Designing a minibinder against a Variovorax cellulose synthase

A phenylalanine on a helix near the target's N-terminus is the landmark of this site, with a cluster of binder side chains gathered around its ring. The target is a cellulose synthase from Variovorax, possibly a single domain of it, and the binder has 92 residues.

Target sequence: METGATFIDYYDKKSCSSQWLEFNRGMAAELSAGLPPEDLRQLFCRVGQHFAQALPIPPCRTLEELQDRFNEHWDRIDWGFTVLSEESDGVAITHACSPIAMAFGPETTGWSVGFFEGVYQAWFDSQRMPASLRVQALKTAAAQGEPRVDLRLSKVAA

Starting binder: SPKPDLFKFTDYDIYEKNLVRRASHLFKENAGDGDEEKIEKLKALVASKGVEPFFGDEVVNFVLEEHKKYPNDNLELFEKVKAKLAEVRRRQ

This is the structural model for those sequences.
């Protein structure tokens, strides 16, 4: 075991294939130069919607069942995992071990989290949830490029 | 079960927790496998994450044996595995 190397250092090397890493980062840089962050967040939200359409979720009866169905998809593609927690007026959504900061660059997380907003919104929409419930990323994790994205499904307008 | 501990992750803990969660799922999906087959599948998972240096045979066997005690408690399994990794590191 090399001095100074950490578990994270080894794990991060597997977060994005070298075949795609520089391409993804080059694409993110070009997008950032040409579009405002709010537009990029919406662009990634639409990408998330397409992603969710390709990976449907069957009807679920509980949040625990839904979490398991989400994680079947994430585990298959090695995109981390979801933890769902019921709150008094919504659902807390944690996406842990996200590869997105490594894949697109840590500087992009302020807008690239839109991808998860799109994915989770589409997945929850498929579960007969009230149309007034919206998924929004919370600012605390996104600002630091962490491999964790915190989101919330609630009636709070953004 | 409650998930408040995930919001107290260190960077290191979140990746290790994911590996333990994946290992637990792997063992449950392959409940019919013998121990040797489960060990080989865990080694493949470890390799897929590039973390072989932390998961020698002693640790890999420990994960399987502890999972038998905590098959539905990923947090407890994680805490035991974390302690074991620290123990093995101290001996080196």
């Amino acid at each position: 075991m090399e001095t100074g190397a950490t578990f994270i250092d080894y794990y991060d090397k597997k977060s994005c294939s070298s075949q795609w890493l520089e391409f993804n980062r080059g694409m993110a840089a070009e997008l950032s130069a040409g579009l405002p962050p709010e537009d990029l967040r919406q662009l990634f939200c639409r990408v998330g919607q397409h992603f969710a359409q390709a990976l449907p979720i069957p009807p679920c009866r509980t949040l625990e069942e839904l979490q398991d169905r989400f994680n079947e998809h994430w585990d298959r593609i090695d995109w981390g995992f979801t933890v769902l927690s019921e709150e008094s007026d919504g659902v807390a959504i944690t996406h842990a071990c996200s590869p997105i900061a490594m894949a697109f660059g840590p500087e992009t997380t302020g807008w690239s989290v839109g991808f998860f907003e799109g994915v989770y919104q589409a997945w929850f929409d498929s579960q007969r949830m009230p149309a007034s419930l919206r998924v929004q990323a919370l600012k605390t994790a996104a600002a630091q490029g962490e491999p964790r994205v915190d989101l919330r499904l609630s009636k709070v307008a953004a | 079960s409650p998930k408040p501990d995930l919001f107290k992750f260190t960077d290191y803990d979140i990746y290790e927790k994911n590996l333990v969660r994946r290992a637990s799922h792997l063992f449950k999906e392959n409940a019919g496998d013998g121990d040797e087959e489960k060990i080989e599948k865990l080694k493949a998972l470890v390799a897929s994450k590039g973390v072989e240096p932390f998961f020698g045979d002693e640790v890999v066997n420990f994960v399987l044996e502890e999972h038998k005690k905590y098959p539905n408690d990923n947090l407890e399994l994680f805490e035991k595995v974390k302690a074991k990794l620290a123990e093995v590191r101290r001996r080196q």

That phenylalanine is target Phe7, which forms a nonpolar surface with target Ile8, Tyr10 and Tyr11. The site continues across a sheet bearing target Phe81 and Arg148 to an acidic edge at target Asp75 and Asp78. The binder's first helix makes most of the contacts, helped by its second helix and the loop that follows.

All structures here are modelled, and every effect on binding is a computed judgment of the modelled interface, with nothing measured. Each trial edits the template, the best binder so far, and target residues are always labelled as such.

Trial 1. Ile14Leu alters a first-helix residue that rests against target Ala96, Cys97 and Arg148. Predicted affinity rises, and the variant becomes the template. Leucine stays against target Ala96 and Arg148 but leaves Cys97. No added contact explains the gain, though moving the branch away from the backbone may suit the helix better.

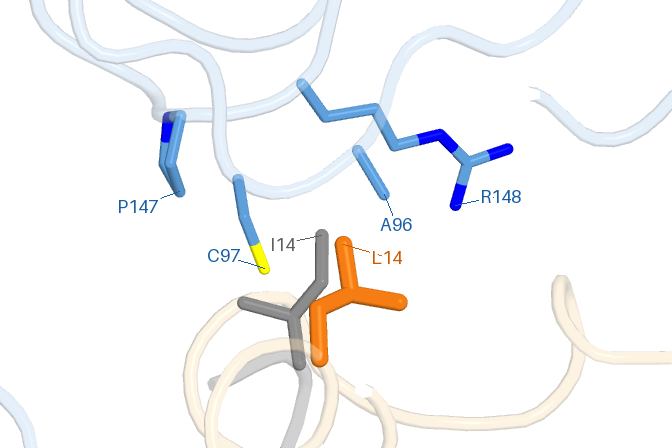
Ile14Leu beside target Ala96, Cys97 and Arg148, with the old side chain gray, the new one orange and target residues blue. Dashes in these pictures mark polar contacts in a single prediction; the text goes by what most predictions agree on, which may be fewer bonds.

Trial 2. Asp11Lys + His25Arg changes opposite ends of the first helix, where Asp11 lies near the like-charged target Glu146 and His25 grazes target Asp75. The pair is computed to be favorable, and both edits are carried forward. Lys11 lies against target Ile8 and Pro147 and pairs with target Asp12, while Arg25 meets target Glu72 and forms a salt bridge to target Asp75. Relief of charge repulsion may contribute, but this trial cannot separate the edits.

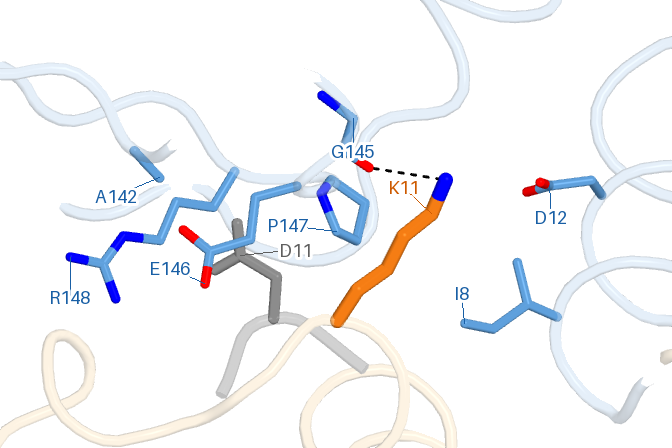
Asp11Lys among target Ile8, Asp12, Glu146 and Pro147.

Trial 3. Leu14Ser + Leu19Ala shrinks two first-helix leucines. In the template, Leu14 touches target Pro147 and Leu19 only brushes target Phe7. The variant ranks far worse and is dropped. It has no reliable bound position, plausibly because the helix loses nonpolar surface, though either edit could be responsible.

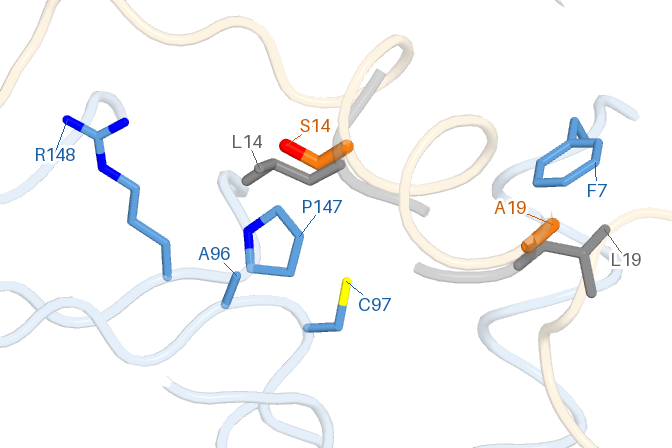
Leu14Ser + Leu19Ala laid onto the template's pose, near target Phe7, Ala96 and Pro147.

Trial 4. Lys11Ala + Val46Ile trims the lysine that reaches target Ile8, Asp12 and Pro147, and enlarges a second-helix valine with no lasting target contact. Predicted affinity is about the same, so the template stands. Ala11 keeps only target Pro147, Ile46 finds no steady partner, and binder Tyr15 no longer presses on target Asp12. The lysine's salt bridge therefore seems dispensable.

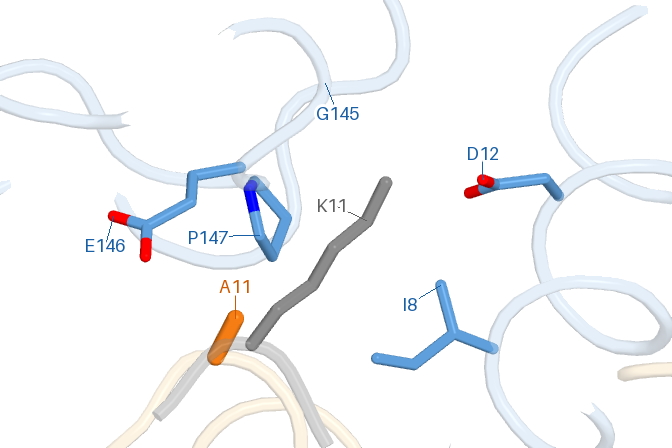
Lys11Ala with target Ile8, Asp12 and Pro147.

Trial 5. Phe7Glu + Asn18Ile edits the binder's N-terminal loop and first helix. The binder's own Phe7 leans on target Arg148 and Asp150, while Asn18 hydrogen-bonds to target Tyr11 and fits against target Phe81 and Cys97. Predicted affinity falls sharply, and neither edit is kept. No trustworthy complex emerges. Isoleucine's side chain cannot replace the hydrogen bond, a possible cause that is confounded with the loop edit.

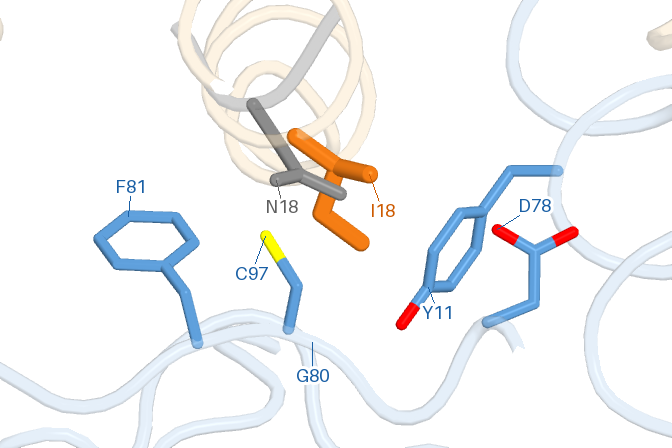
Asn18Ile amid target Tyr11, Phe81 and Cys97.

Trial 6. Arg21Val replaces a first-helix arginine that pairs with target Asp75 and lies against target Phe81. This single edit is computed to be strongly unfavorable and is discarded. The binder can no longer be placed with confidence. Arginine probably serves twice here, offering a long side chain to the ring and a charge to the carboxylate, whereas valine has neither reach nor charge.

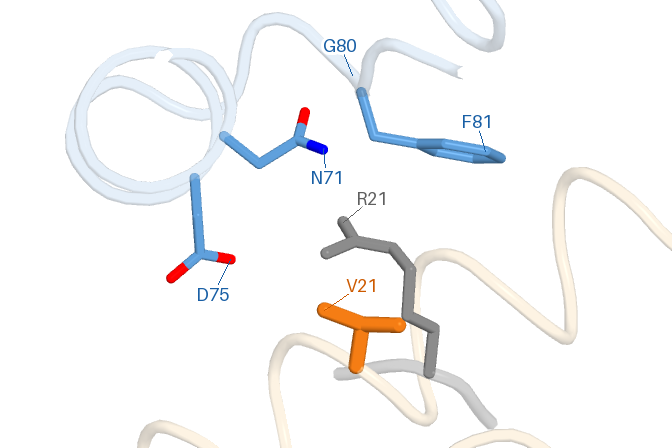
Arg21Val next to target Asp75 and Phe81.

Trial 7. Lys8Asn + Lys11Ala removes a loop lysine that skims target Arg148, along with the helix lysine beside target Ile8, Asp12 and Pro147. The ranking hardly moves, and the template is retained. Asn8 has no steady contact, and Ala11 again touches only target Pro147. Neither positive charge appears necessary.

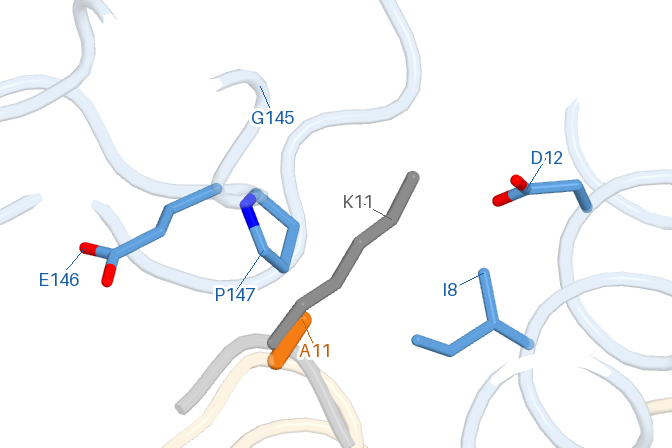
Lys11Ala facing target Asp12, Glu146 and Pro147.

Trial 8. Lys8Leu + Tyr12Phe + Tyr15Leu changes the same loop lysine and two first-helix tyrosines. Both rings touch target Phe7 and Ile8, and Tyr15 also meets target Tyr11, Cys97 and Pro147 and hydrogen-bonds to target Asp12. Predicted affinity is lower, so the edits are set aside. Leu8 has no stable partner and Phe12 adds target Gly4, while Leu15 loses target Asp12 and Pro147. Binder Glu16 also leaves target Phe7. Losing the ring and hydroxyl of Tyr15 is a likely cause, though it is not isolated.

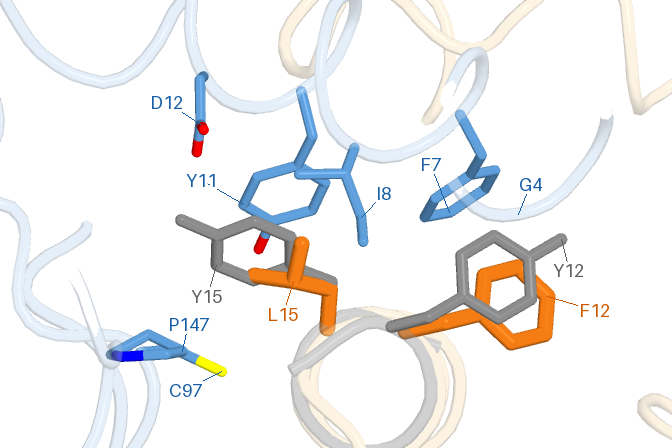
Tyr15Leu and Tyr12Phe against target Phe7, Ile8, Tyr11 and Asp12.

Trial 9. Tyr15Phe + Asn18Ile substitutes the side chains that hydrogen-bond to target Asp12 and Tyr11, respectively. This variant ranks far worse and is not kept. Its placement is too uncertain to read contacts from. Sharing Asn18Ile with trial 5 casts suspicion on that edit, although the missing tyrosine hydroxyl may also matter.

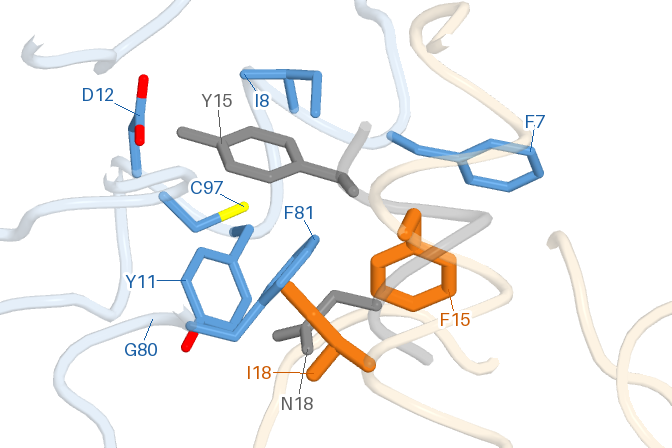
Tyr15Phe + Asn18Ile near target Tyr11, Asp12, Phe81 and Cys97.

Trial 10. Asn18Lys + Arg21Met changes two neighbors of target Phe81, which also bond to target Tyr11 and Asp75, respectively. Predicted affinity is far lower, and the template stays. No convincing binding mode is found. Methionine cannot form the salt bridge, and lysine may be too long and too charged for the asparagine's niche.

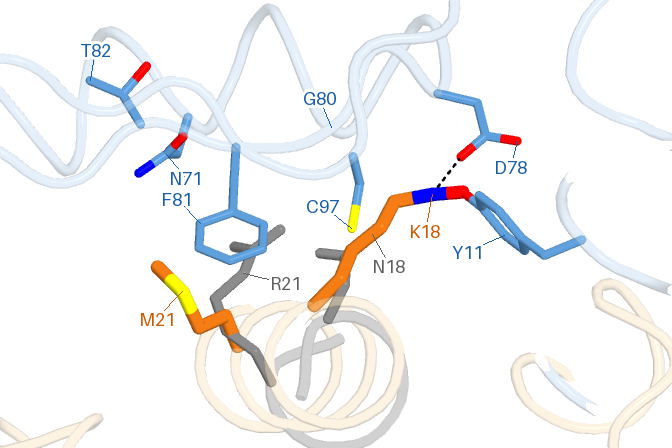
Asn18Lys + Arg21Met around target Tyr11, Asp78 and Phe81.

Trial 11. Phe7Lys + Lys11Ala replaces the loop ring lying on target Arg148 and Asp150, and again removes the salt bridge to target Asp12. The pair is computed to be roughly neutral and is not adopted. Lys7 still touches target Arg148 and Ala11 keeps target Pro147, while binder Val51 slips off target Tyr11. Binder position 7 apparently does not need an aromatic ring.

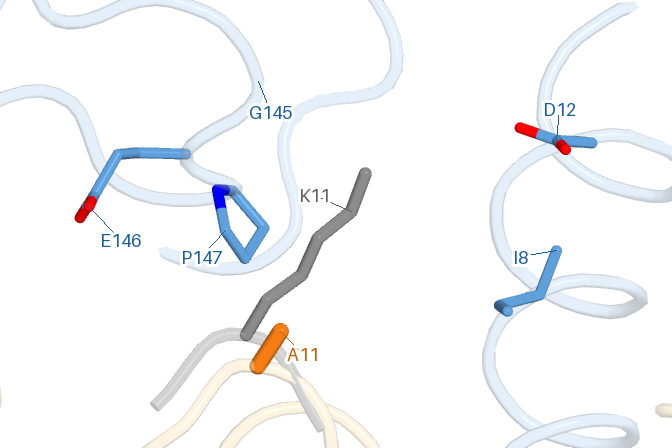
Lys11Ala alongside target Ile8, Asp12 and Pro147.

Trial 12. Leu6Trp + Tyr12Trp enlarges two side chains. Leu6, in the loop, sits on target Val83 and Thr94 and makes a backbone hydrogen bond to target Arg148, while Tyr12 meets target Phe7 and Ile8. Predicted affinity holds about level, leaving the template in place. Trp6 keeps the bond and adds target Phe81 and Ala96, and Trp12 adds target Gly4. The broader contact brings no computed gain, perhaps because the smaller residues already suffice.

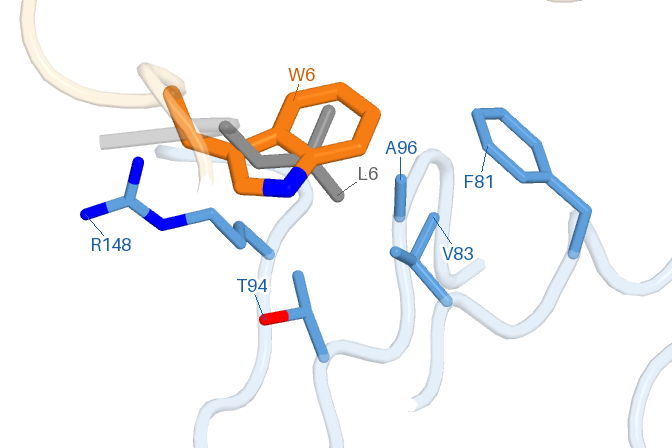
Leu6Trp over target Phe81, Val83, Thr94 and Ala96.

Trial 13. Leu14Glu + Arg22Asn exchanges the leucine on target Pro147 and a first-helix arginine that bridges target Asp75 and Asp78. The combination is computed to be strongly unfavorable and is dropped. Without a dependable complex, the cause is uncertain. Glutamate may be costly to bury, and asparagine cannot balance the two acids.

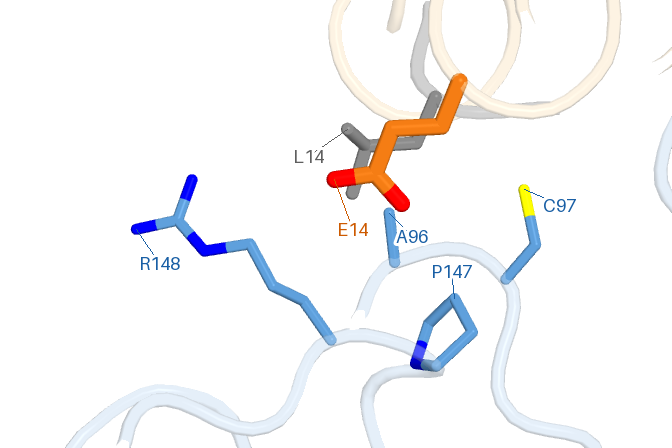
Leu14Glu beside target Ala96, Cys97, Pro147 and Arg148.

Trial 14. Lys11Tyr + Leu14Gln alters two residues touching target Pro147, of which the lysine also reaches target Ile8 and Asp12. Predicted affinity falls, and the template is unchanged. The new tyrosine rests on target Glu146 and Pro147. Gln14 meets target Ala96, Cys97 and Pro147 and hydrogen-bonds to the backbone of that cysteine, but binder Tyr12, Tyr15 and Val51 each lose some packing. With trials 3 and 13, this suggests that position 14 prefers a nonpolar residue, though none of the three tests it alone.

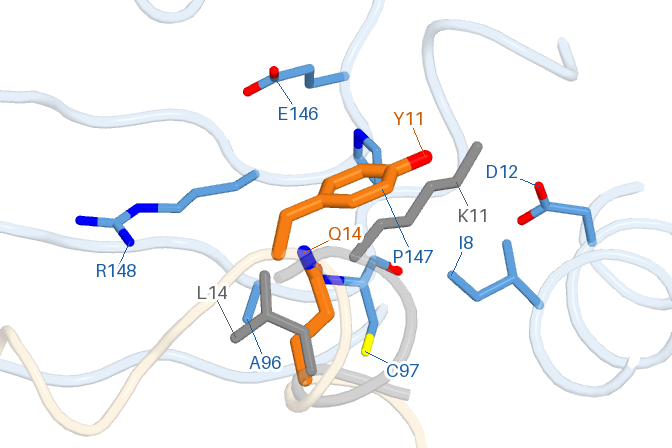
Lys11Tyr + Leu14Gln with target Ala96, Cys97, Glu146 and Pro147.

Trial 15. Phe7Asp + Lys17Tyr + Leu19Val spans the loop and first helix. Binder Phe7 lies on target Arg148 and Asp150, Lys17 has no steady partner, and Leu19 grazes target Phe7. The variant ranks far better and becomes the template. Asp7 forms a salt bridge to target Arg148, Tyr17 settles against target Phe81, and Val19 meets target Phe7 and Tyr11. Binder Lys3 now hydrogen-bonds to the backbone of target Leu84 and binder Leu6 reaches target Phe81, although Lys11 gives up its salt bridge. A better seated loop and fuller packing on the aromatic rings may both help, and no single edit can be credited.

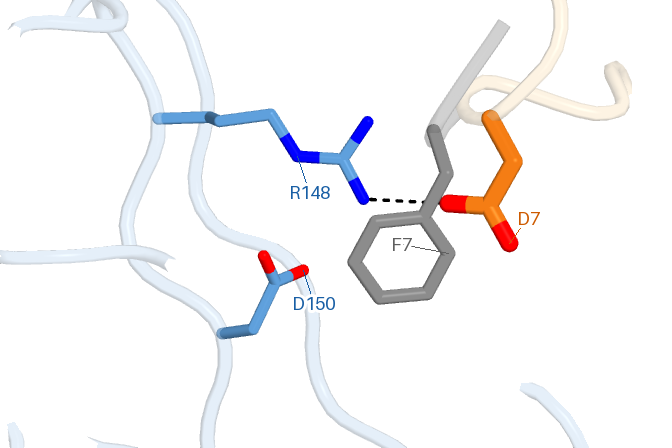
Phe7Asp near target Arg148 and Asp150.

Trial 16. Ser1Phe puts a ring at the binder's N-terminus, where serine lightly touches target Glu64. Predicted affinity is lower, so serine stays. Phe1 makes the same faint contact, and binder Leu6 loses target Phe81. The ring may unsettle the loop without finding a nonpolar partner of its own.

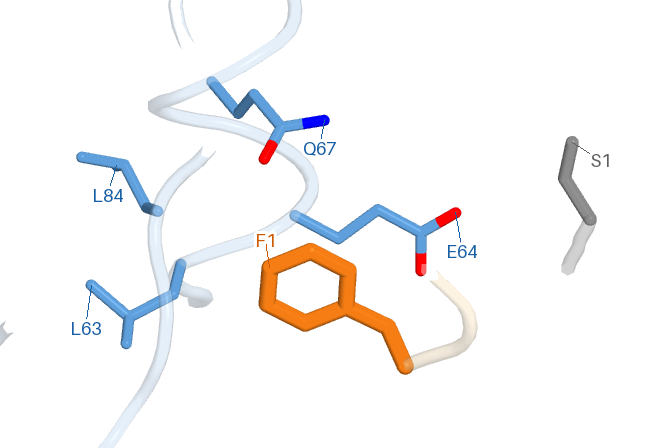
Ser1Phe near target Glu64, Gln67 and Leu84, with the old binder laid onto the new pose.

Trial 17. Arg25Leu replaces the helix arginine that lies along target Glu72 and pairs with target Asp75. The variant ranks about the same, and the template is kept. Leu25 only brushes target Asp75. This salt bridge may be redundant because binder Arg21 and Arg22 already engage the same acid.

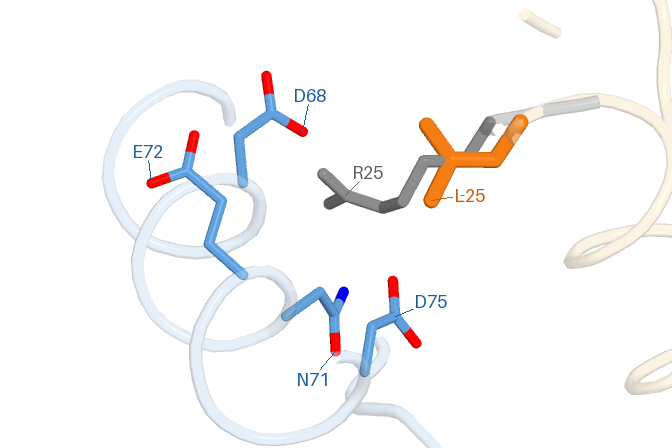
Arg25Leu beside target Glu72 and Asp75.

The best design is the template from trial 15, whose predicted affinity is far higher than that of the start and whose interface is modelled with confidence. It carries Phe7Asp + Asp11Lys + Ile14Leu + Lys17Tyr + Leu19Val + His25Arg.

Final binder: SPKPDLDKFTKYDLYEYNVVRRASRLFKENAGDGDEEKIEKLKALVASKGVEPFFGDEVVNFVLEEHKKYPNDNLELFEKVKAKLAEVRRRQ

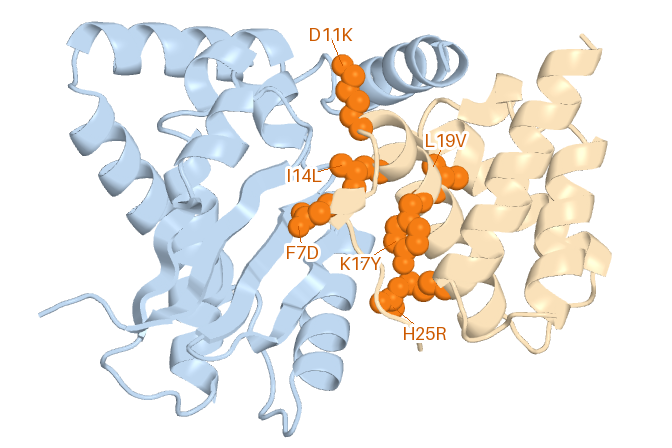
The whole final complex, with the target pale blue, the binder pale orange and side chains that differ from the start as orange spheres.

The predictions favor a first helix that combines nonpolar packing with well-placed polar groups. The clearest case is Arg21, which spans target Phe81 and Asp75. Combined edits also point to Tyr15 and Asn18 for their hydrogen bonds to target Asp12 and Tyr11, and to Arg22 at the acidic edge. Leucine is preferred at position 14, and Asp7, Tyr17 and Val19 are favored as a set. Binder Val51, Phe54 and Phe55 help enclose target Phe7, but no trial varies them.

Binder positions 6, 8, 11, 12 and 25 accept some substitution with little computed effect, so extra bulk or salt bridges there need not help. The predictions argue against a small nonpolar residue at 21 and phenylalanine at 1. More tentatively, they advise avoiding an acid at 11, a polar residue at 14, and the loss of the hydrogen-bonding side chains at 15 and 18.